# Predicted Effects of Nanobody Changes at the Surface of a Tyrosine Transposase

The target is a putative REP-associated tyrosine transposase from *Haemophilus influenzae*, and the binder is a nanobody of 120 residues.

Target sequence: MSNYRRDFTKGGLYFFTIVLQDRTKSYLTDYINEFRSAYKQTCEHYPFETVAICILPDHIHLLMQLPENDDNYAIRIAYLKTQFTRQLPKECRQFNKNRQKYRESGIWQRRFWEHLIRDDKDLANHLDYIYYNPVKHGYVEVVKDWPYSSFHRDVKAEIYPEDWGGNPDLKIKGDI

Starting nanobody sequence: QLQLVESGGGLVQPGGSLRLSCEASGFTFDFPLSAWYRQAPGKQRELVAFIYYGGYTNYADSVKGRFTISRDNAKNTVYLQMNSLRPEDTAIYYCAKRRSRGIDSYIDYWGKGTPVTVSS

The two are predicted to dock like this:
């Protein structure tokens, strides 16, 4: 049960939590257009399918389906982090660089949570967790009011009802 | 060149069964989401069932316990087993497959539909 063990499965469906180093900042939503650009570049350069994503001010929850015969989620996350960081205003990077006198990276936490989805219930729980997360954190009172997720895509596809109330007591590892 | 072809529809008596098939051709890539939709005359198209790549399934309340969605990846085919059919199941049934290389939308592929009529 080592935090350094990564679960490498080719063609796997993975849940990630990826977090800013300074959690008092709201860079992901303040610079949502830059994030969308970085995300698009990542999907084009290192293809994967977005099963679900929610973008919070200081962290991301992502369900990533890797292509068959590909287990390299790490390069995808690294590329995403890099492409986003390069688009941030200079003062954001200078501030984090000053905090980095003792560390190499200042925008993102070095580690991210990863979890291989194992079965149908596990997938359903992680989907529900991802889409309820903005309500859980108190950014909005109802799920449909959060604009920075794939929830609305899934409402259009009738996977979720627009007025879905969430699963507020659900707990998963990699929360926060 | 990319095609979804539904088959297995037809006329059936109430209480009967049909199995719909959706064969994908020209695709070199598994889709994260496959679904069956239906559209009855004068009504909006509605979701019947979906299946995620990992096998997770979900059903509209009106078909739970009667319909089963499944897939055969070797044949690149998705199925809808429909049991205990009712007249209100009468519709054109459509197969949809979806991919997403982004946040806000699916790229959808649709079949042409296969009609199902449930009547005595």
């Amino acid at each position: 049960m080592s935090n350094y063990r990564r679960d490498f499965t080719k063609g796997g469906l993975y849940f990630f939590t990826i977090v800013l180093q300074d959690r008092t900042k709201s860079y992901l939503t303040d610079y949502i257009n830059e994030f969308r650009s970085a995300y698009k570049q990542t999907c084009e350069h290192y293809p994967f399918e977005t099963v679900a994503i929610c973008i919070l001010p200081d962290h991301i929850h992502l369900l990533m389906q890797l292509p068959e015969n590909d287990d390299n989620y790490a390069i995808r996350i690294a590329y995403l982090k890099t492409q986003f960081t390069r688009q941030l205003p200079k003062e954001c990077r200078q501030f984090n660089k000053n905090r980095q006198k003792y560390r190499e990276s200042g925008i993102w936490q070095r580690r991210f949570w990863e979890h291989l989805i194992r079965d149908d219930k596990d997938l359903a729980n992680h989907l529900d967790y991802i889409y309820y997360n903005p309500v859980k954190h108190g950014y909005v009172e109802v799920v449909k009011d959060w604009p920075y997720s794939s929830f609305h895509r899934d409402v259009k596809a009738e996977i979720y009802p627009e007025d879905w109330g969430g699963n507020p007591d659900l707990k998963i590892k990699g929360d926060i | 060149q990319l095609q979804l072809v539904e088959s297995g529809g037809g006329l059936v008596q109430p209480g009967g069964s049909l199995r719909l098939s959706c064969e994908a051709s020209g695709f070199t890539f598994d889709f994260p989401l496959s679904a069956w939709y239906r559209q009855a005359p004068g009504k909006q198209r509605e979701l019947v069932a979906f299946i995620y790549y990992g096998g997770y399934t979900n059903y509209a309340d009106s078909v739970k316990g009667r319909f089963t969605i499944s897939r055969d990846n070797a044949k690149n085919t998705v199925y809808l087993q429909m049991n205990s059919l009712r007249p209100e199941d009468t519709a054109i049934y459509y197969c949809a497959k979806r991919r997403s290389r982004g946040i806000d939308s699916y790229i959808d592929y649709w079949g042409k539909g296969t009609p199902v009529t449930v009547s005595s």

The site spans helices, strands and loops of the target. It combines hydrophobic residues, such as Ile53, Leu123 and Ile159, with charged ones, such as Arg36, Glu49 and Arg153. Numbering runs sequentially along each chain and follows no antibody scheme.

None of these binders has been made or assayed; all structures and outcomes are computed. Each candidate is built from, and compared with, the best design so far, called the working design.

## R99K/I103W

The predicted verdict on R99K/I103W is probably reduced binding. In CDR3, Arg99 only grazes target Glu49, and lysine finds no steady partner. Ile103 rests against target Tyr39 and Ile53, while the larger tryptophan also reaches Phe35, Arg36, Ile55 and Ser150. However, the binder shifts, losing hydrogen bonds from its Ser100 to target Glu49 and from its Tyr106 to target Arg153. These losses may outweigh the added packing, and neither change is kept.

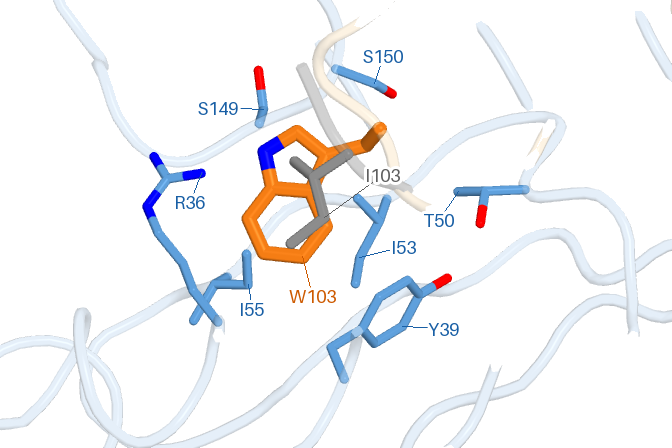
I103W is shown with the old side chain in gray, the new one in orange, and target residues including Arg36, Tyr39 and Ile53 in blue. Here and below, any dashes link polar atoms that lie close in one sampled model; the discussion ignores those that don't recur across predictions.

## Y56F

Applied to the starting binder, Y56F is predicted to be probably detrimental. Tyr56, in CDR2, lies against target Ala124. Without the hydroxyl, the ring merely brushes target Ile159 in a shifted pose. A new salt bridge between binder Arg71 and target Asp120 apparently fails to compensate, so the starting sequence remains the working design.

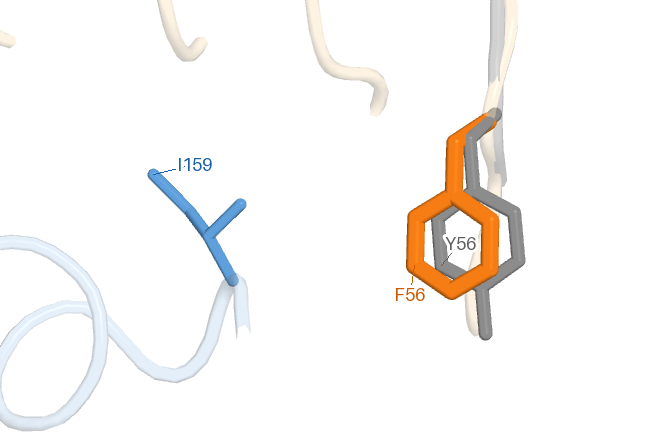
Y56F appears beside target Ile159, with the old binder laid onto the new pose.

## Y56F/I103W

If we introduce Y56F/I103W, the models show tighter binding. Phe56 now settles among target Leu13, Ile117, Arg118, Asp119 and Leu123, where the aliphatic side chains suit a nonpolar ring. Trp103 again spreads beyond target Tyr39 and Ile53, and binder Tyr53 gains a hydrogen bond to target Glu68. This time the pose holds, suggesting that the changes depend on each other. Both enter the working design.

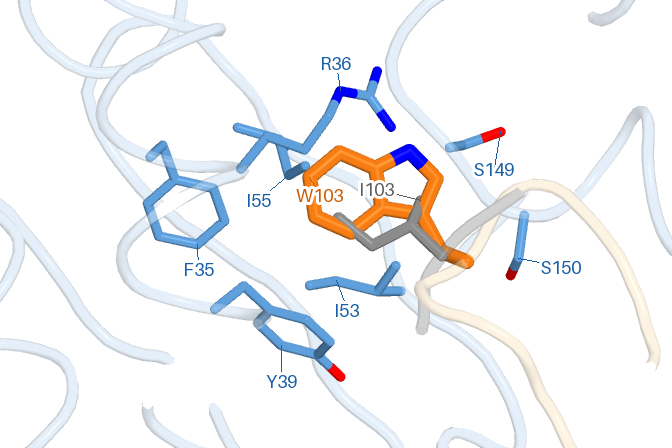
I103W is shown among target Phe35, Arg36, Tyr39, Ile53 and Ile55.

## R99K

The computed outcome for R99K, relative to the working design, is a slight gain. Both side chains are positive, and both only skim target Glu49. Binder Tyr53 moves its hydrogen bond to the backbone of target Glu68, but the contacts offer no clear reason for the improvement. Lys99 is carried forward.

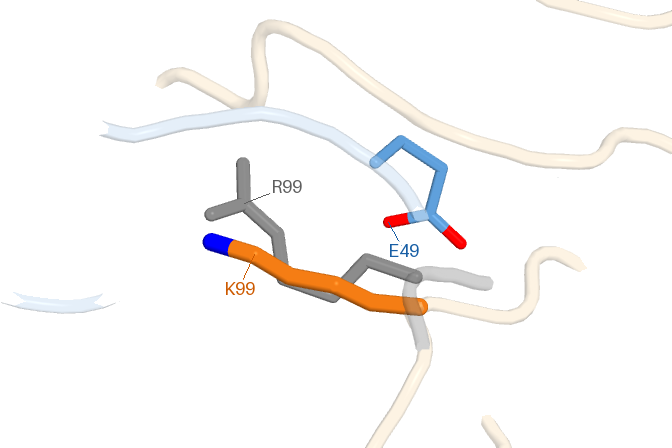
R99K is shown near target Glu49.

## Y106A

The modelled grip of the Y106A variant loosens. Tyr106, in CDR3, hydrogen-bonds to target Arg153 and Asp154 while leaning on Arg153 and Ala157. Alanine still touches this helix but has no hydroxyl to make those bonds. Binder Ser100 also loses its hydrogen bonds to target Glu49 and Thr50, so the cost may extend across the loop. Tyr106 stays.

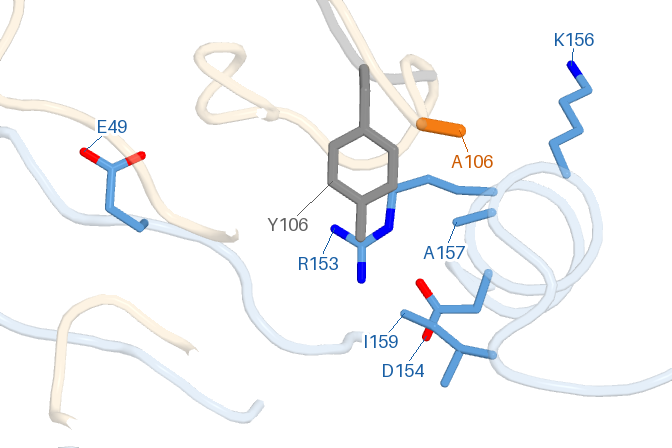
Y106A is shown with target Arg153, Asp154, Lys156 and Ala157.

## W103I/S105D/Y106R

For W103I/S105D/Y106R, the predicted verdict is greatly reduced binding. Ile103 retains most of the tryptophan's neighbours, and Asp105, like serine, hardly meets target Arg153. Arg106 loses the tyrosine's hydrogen bonds and brings positive charge near target Arg153 and Lys156. That mismatch is a plausible cause, although the changes are not separated here. None is retained.

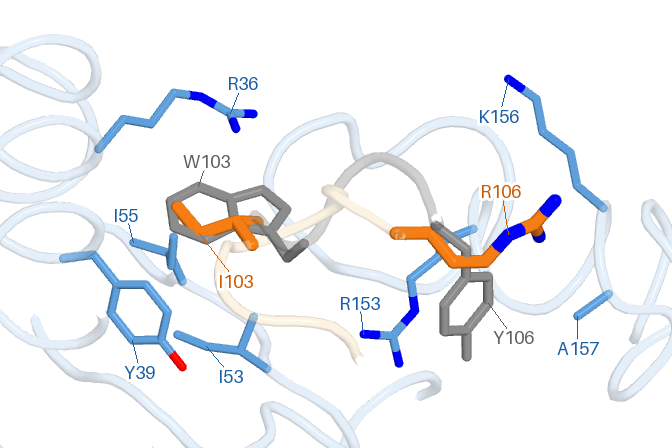
W103I and Y106R are shown with target residues including Tyr39, Ile53, Arg153 and Lys156.

## F31S/S105D

F31S/S105D is predicted to be strongly detrimental. Phe31, in CDR1, covers target Pro47, Phe48, Glu49 and Pro67, whereas the small, polar serine makes no lasting contact. Position 105 remains peripheral. The pose shifts, and the binder's framework residues Tyr37 and Leu47 lose hydrogen bonds to target Ala157 and Glu158. Removing the ring may unseat the binder, but Asp105 could also contribute. The pair is discarded.

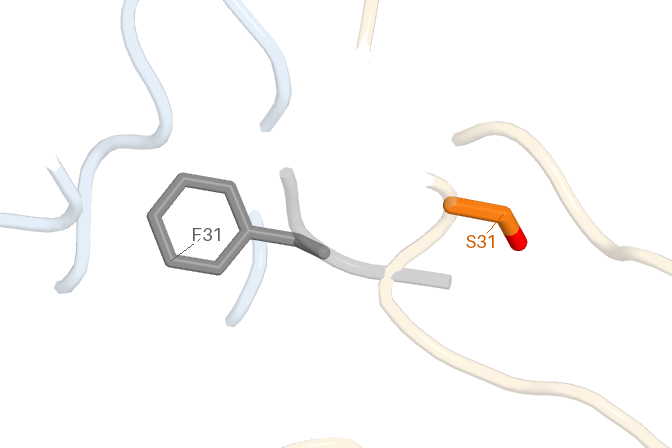
F31S is shown with the old binder laid onto the new pose and no target residue close enough to draw.

## D30S/Y53E/Y106A

If we introduce D30S/Y53E/Y106A, predicted binding holds roughly steady. Position 30, in CDR1, has no stable partner either way. In CDR2, Glu53 gives up the tyrosine's contacts with target Gln65 and Glu68 and sits near the like-charged Glu49. Ala106 again lacks the tyrosine's hydrogen bonds. Binder Arg98 gains a salt bridge to target Glu49, though whether this offsets the losses is unclear. The working design is unchanged.

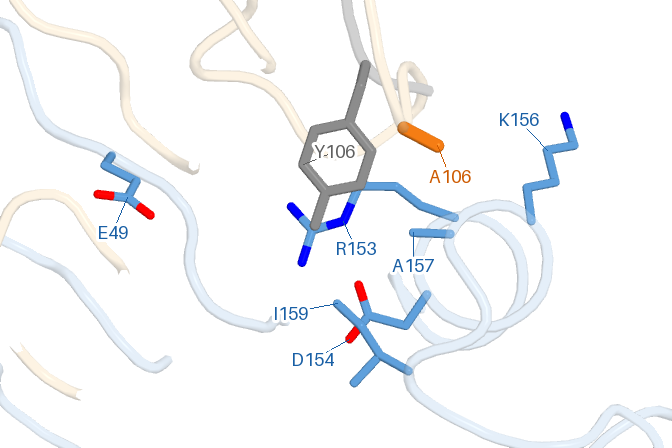
Y106A appears alongside target residues including Glu49, Arg153 and Ala157.

## F56E

The computed outcome for F56E is a loss. Phe56 lies against target Leu13, Ile117, Asp119 and Leu123. Glutamate leaves that patch for target Asp120 and Ala124, forming a hydrogen bond to Asp120 through its own backbone. A carboxylate probably suits neither the hydrophobic residues nor their acidic neighbours, and Phe56 is kept.

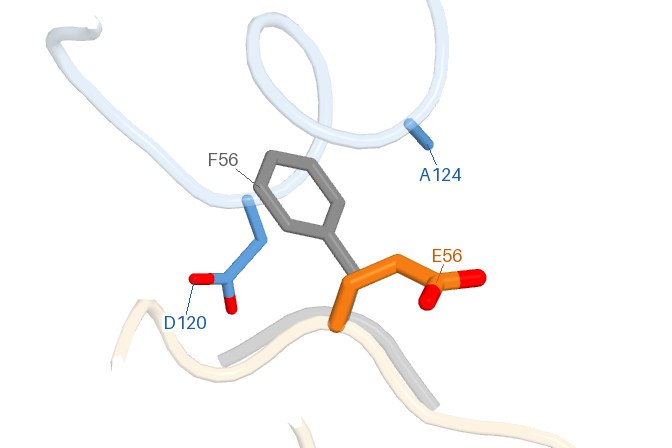
F56E is shown by target Asp120 and Ala124, with the old binder laid onto the new pose.

## D30S/Y53E

The predicted grip of the D30S/Y53E variant loosens. Position 30 remains disengaged, while Glu53 trades the tyrosine's packing and hydrogen bond for glancing contact with target Glu49 and Gln65. An acid seems poorly suited to this acidic stretch. The salt bridge from binder Arg98 to target Glu49 appears here too, so it cannot alone explain why this pair and Y106A, each unfavorable separately, are about neutral together. The pair is not adopted.

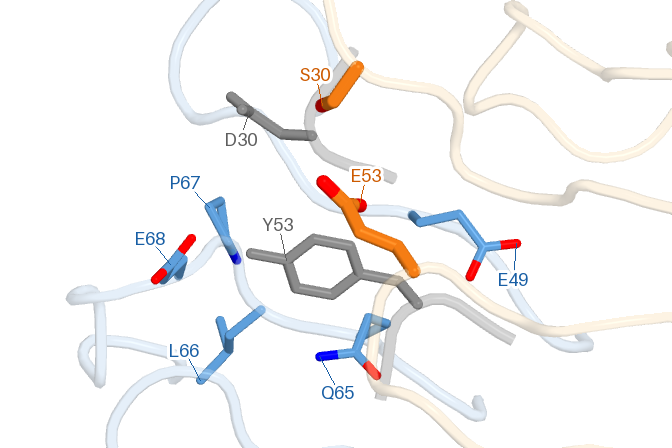
Y53E and D30S are shown with target Glu49, Gln65, Leu66, Pro67 and Glu68.

## F56H/W103H/Y106Q

The computed verdict on F56H/W103H/Y106Q is sharply reduced binding. More polar side chains replace the aromatics that meet the target around Leu13, Tyr39 and Arg153, respectively. The candidate cannot be placed reliably on the target, so its contacts are unknown. Weakening several anchors at once is a reasonable explanation, and the working design stands.

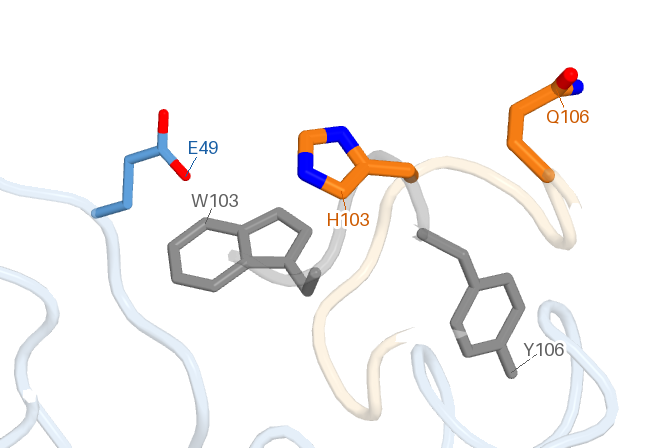
W103H and Y106Q are shown with target Glu49, the old binder being laid onto the new pose.

## G54L/F56Y/W103I

Applied to the working design, G54L/F56Y/W103I is predicted to be slightly beneficial. Gly54, in CDR2, offers only a backbone hydrogen bond to target Gln65. Leucine instead reaches target Leu13 and Ile117, previously covered by binder Phe56, while the restored Tyr56 lies along target Asp120, Ala124 and Leu127. Ile103 keeps contact with target Phe35, Tyr39 and Ile53. In the shifted pose, binder Leu33 and Tyr52 also meet target Ile159. CDR2 thus appears to spread over more of the hydrophobic surface, and all three changes are carried forward.

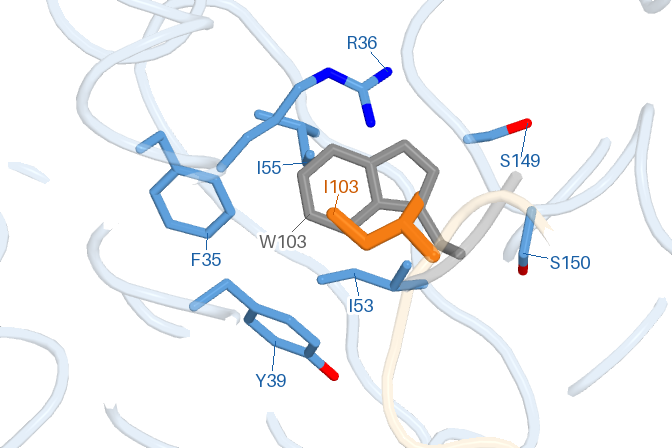
W103I is shown among target residues including Phe35, Tyr39 and Ile53.

## K99Y/R101I/D104W

If we introduce K99Y/R101I/D104W, much looser binding is expected. Lys99 and Arg101 make little or no contact, but Asp104 forms a salt bridge with target Arg36 that tryptophan cannot reproduce. No dependable pose emerges, so the loss of this bridge cannot be distinguished from a wider disturbance of CDR3. The changes are dropped.

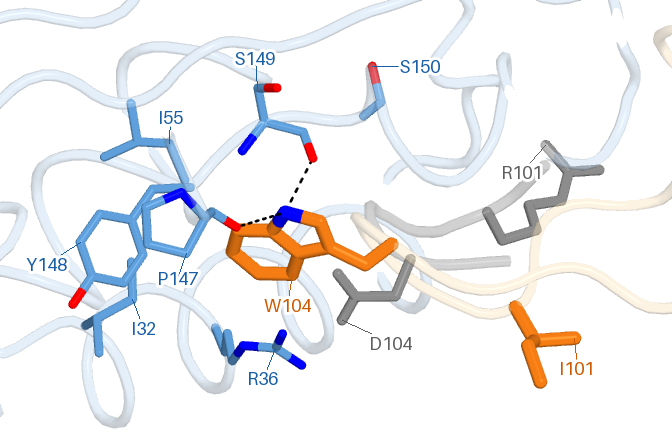
D104W and R101I are shown with target residues including Ile32, Arg36 and Tyr148.

## P32Y/Y56F

The modelled outcome for P32Y/Y56F is essentially a wash. Pro32, in CDR1, touches target Glu49; tyrosine adds Val51 and a hydrogen bond to Arg153. Phe56 leaves target Ala124 and Leu127 for a broad patch including Phe8, Leu13 and Ile117. As the pose shifts, binder Leu33 and Tyr52 lose target Ile159, so gains and losses may cancel. The working design stays as it is.

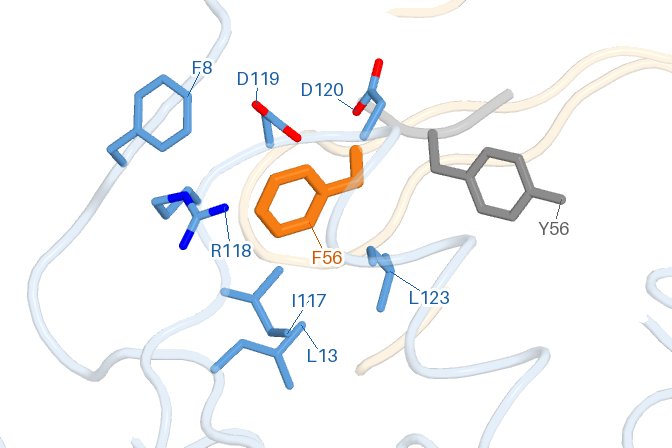
Y56F is shown against target residues including Phe8, Leu13, Ile117 and Leu123.

## D30S/P32Y

The predicted grip of the D30S/P32Y variant loosens greatly. Ser30 removes a negative charge near target Glu68, which might ordinarily help. Tyr32 contacts target Glu49 and Val51, here without the hydrogen bond to Arg153. Binder Leu33 loses target Ile159, and binder Tyr52 loses target Leu127, but these differences do not readily explain so large a decline. Neither change is kept.

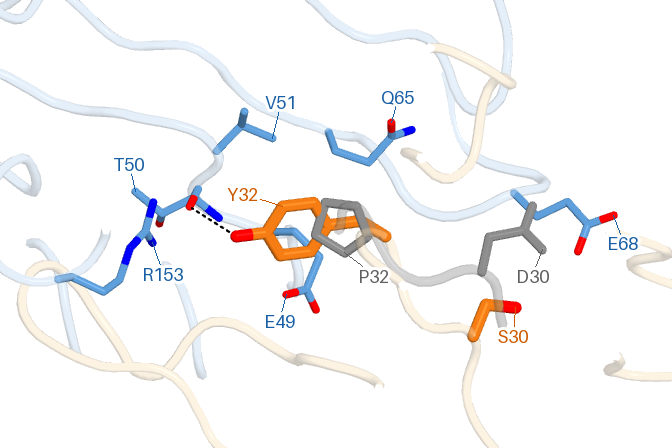
P32Y and D30S are shown with target residues including Glu49, Val51 and Glu68.

## L54G

The predicted verdict on L54G is greatly reduced binding. Glycine abandons target Leu13 and Ile117 and scarcely reaches Gln65. Binder Leu33 and Tyr52 also lose target Ile159, and Tyr52 loses target Leu127. This reversal isolates the leucine's value when Tyr56 and Ile103 are present: it probably both covers hydrophobic surface and helps seat its neighbours. Leu54 is retained.

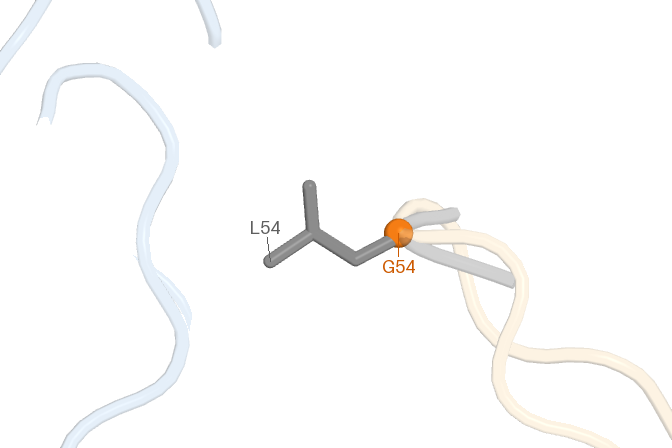
L54G is shown with the old binder laid onto the new pose and no target residue near enough to draw.

## L54M/R101K/I103G

L54M/R101K/I103G is predicted to be strongly detrimental. Met54 preserves the leucine's contacts and adds target Asp119 and Leu123, while Lys101, replacing an unengaged arginine, only brushes target Lys40. Gly103 has no side chain to fill the space by target Phe35, Tyr39 and Ile53, and the pose shifts. That vacancy is the likeliest cause, although it is not examined alone. The candidate is set aside.

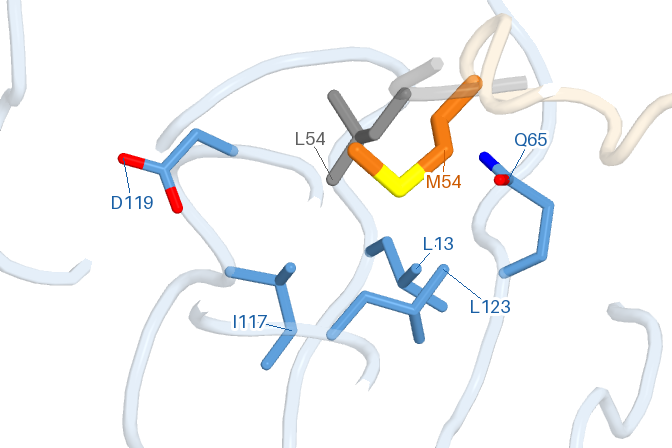
L54M is shown with target Leu13, Gln65, Ile117, Asp119 and Leu123.

## The resulting design and the target's preferences

The best design overall comes from G54L/F56Y/W103I. Because positions 56 and 103 return to their original residues, it differs from the start only by G54L/R99K. It is predicted to bind far better than the starting nanobody, with a confidently modelled interface.

Final sequence: QLQLVESGGGLVQPGGSLRLSCEASGFTFDFPLSAWYRQAPGKQRELVAFIYYLGYTNYADSVKGRFTISRDNAKNTVYLQMNSLRPEDTAIYYCAKRKSRGIDSYIDYWGKGTPVTVSS

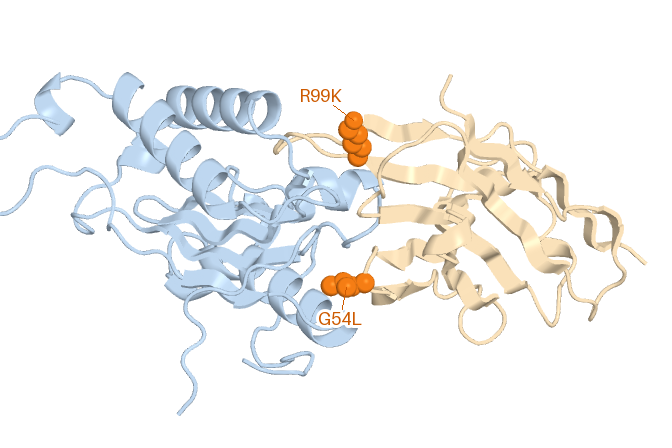
The final complex is shown with the target in pale blue, the binder in pale orange, and side chains that differ from the start as orange spheres.

The predictions favor a binder whose CDR2 covers target Leu13 and Ile117 with a hydrophobic side chain. Leu54 does this in the best design, and Phe56 does so when accompanied by Trp103. Around this patch, they favor aromatic residues at binder positions 52, 53 and 56, with Leu33, Phe50 and Tyr52 gathered on target Ile159.

In CDR3, the favored arrangement is a substantial hydrophobic residue at 103 against target Tyr39 and Ile53, an aspartate at 104 opposite target Arg36, and a tyrosine at 106 bonded to target Arg153 and Asp154. The evidence for 103 and 104 comes only from combined changes. Lysine at 99 offers a slight predicted advantage.

The predictions generally disfavor acids at binder positions 53 and 56 and the removal of Tyr106. Candidates carrying Gly103 or Asp105 also fare poorly, though always alongside other changes. Finally, added contacts do not guarantee better predicted binding: a change can reposition the whole nanobody, so each needs to be judged in the sequence that will carry it.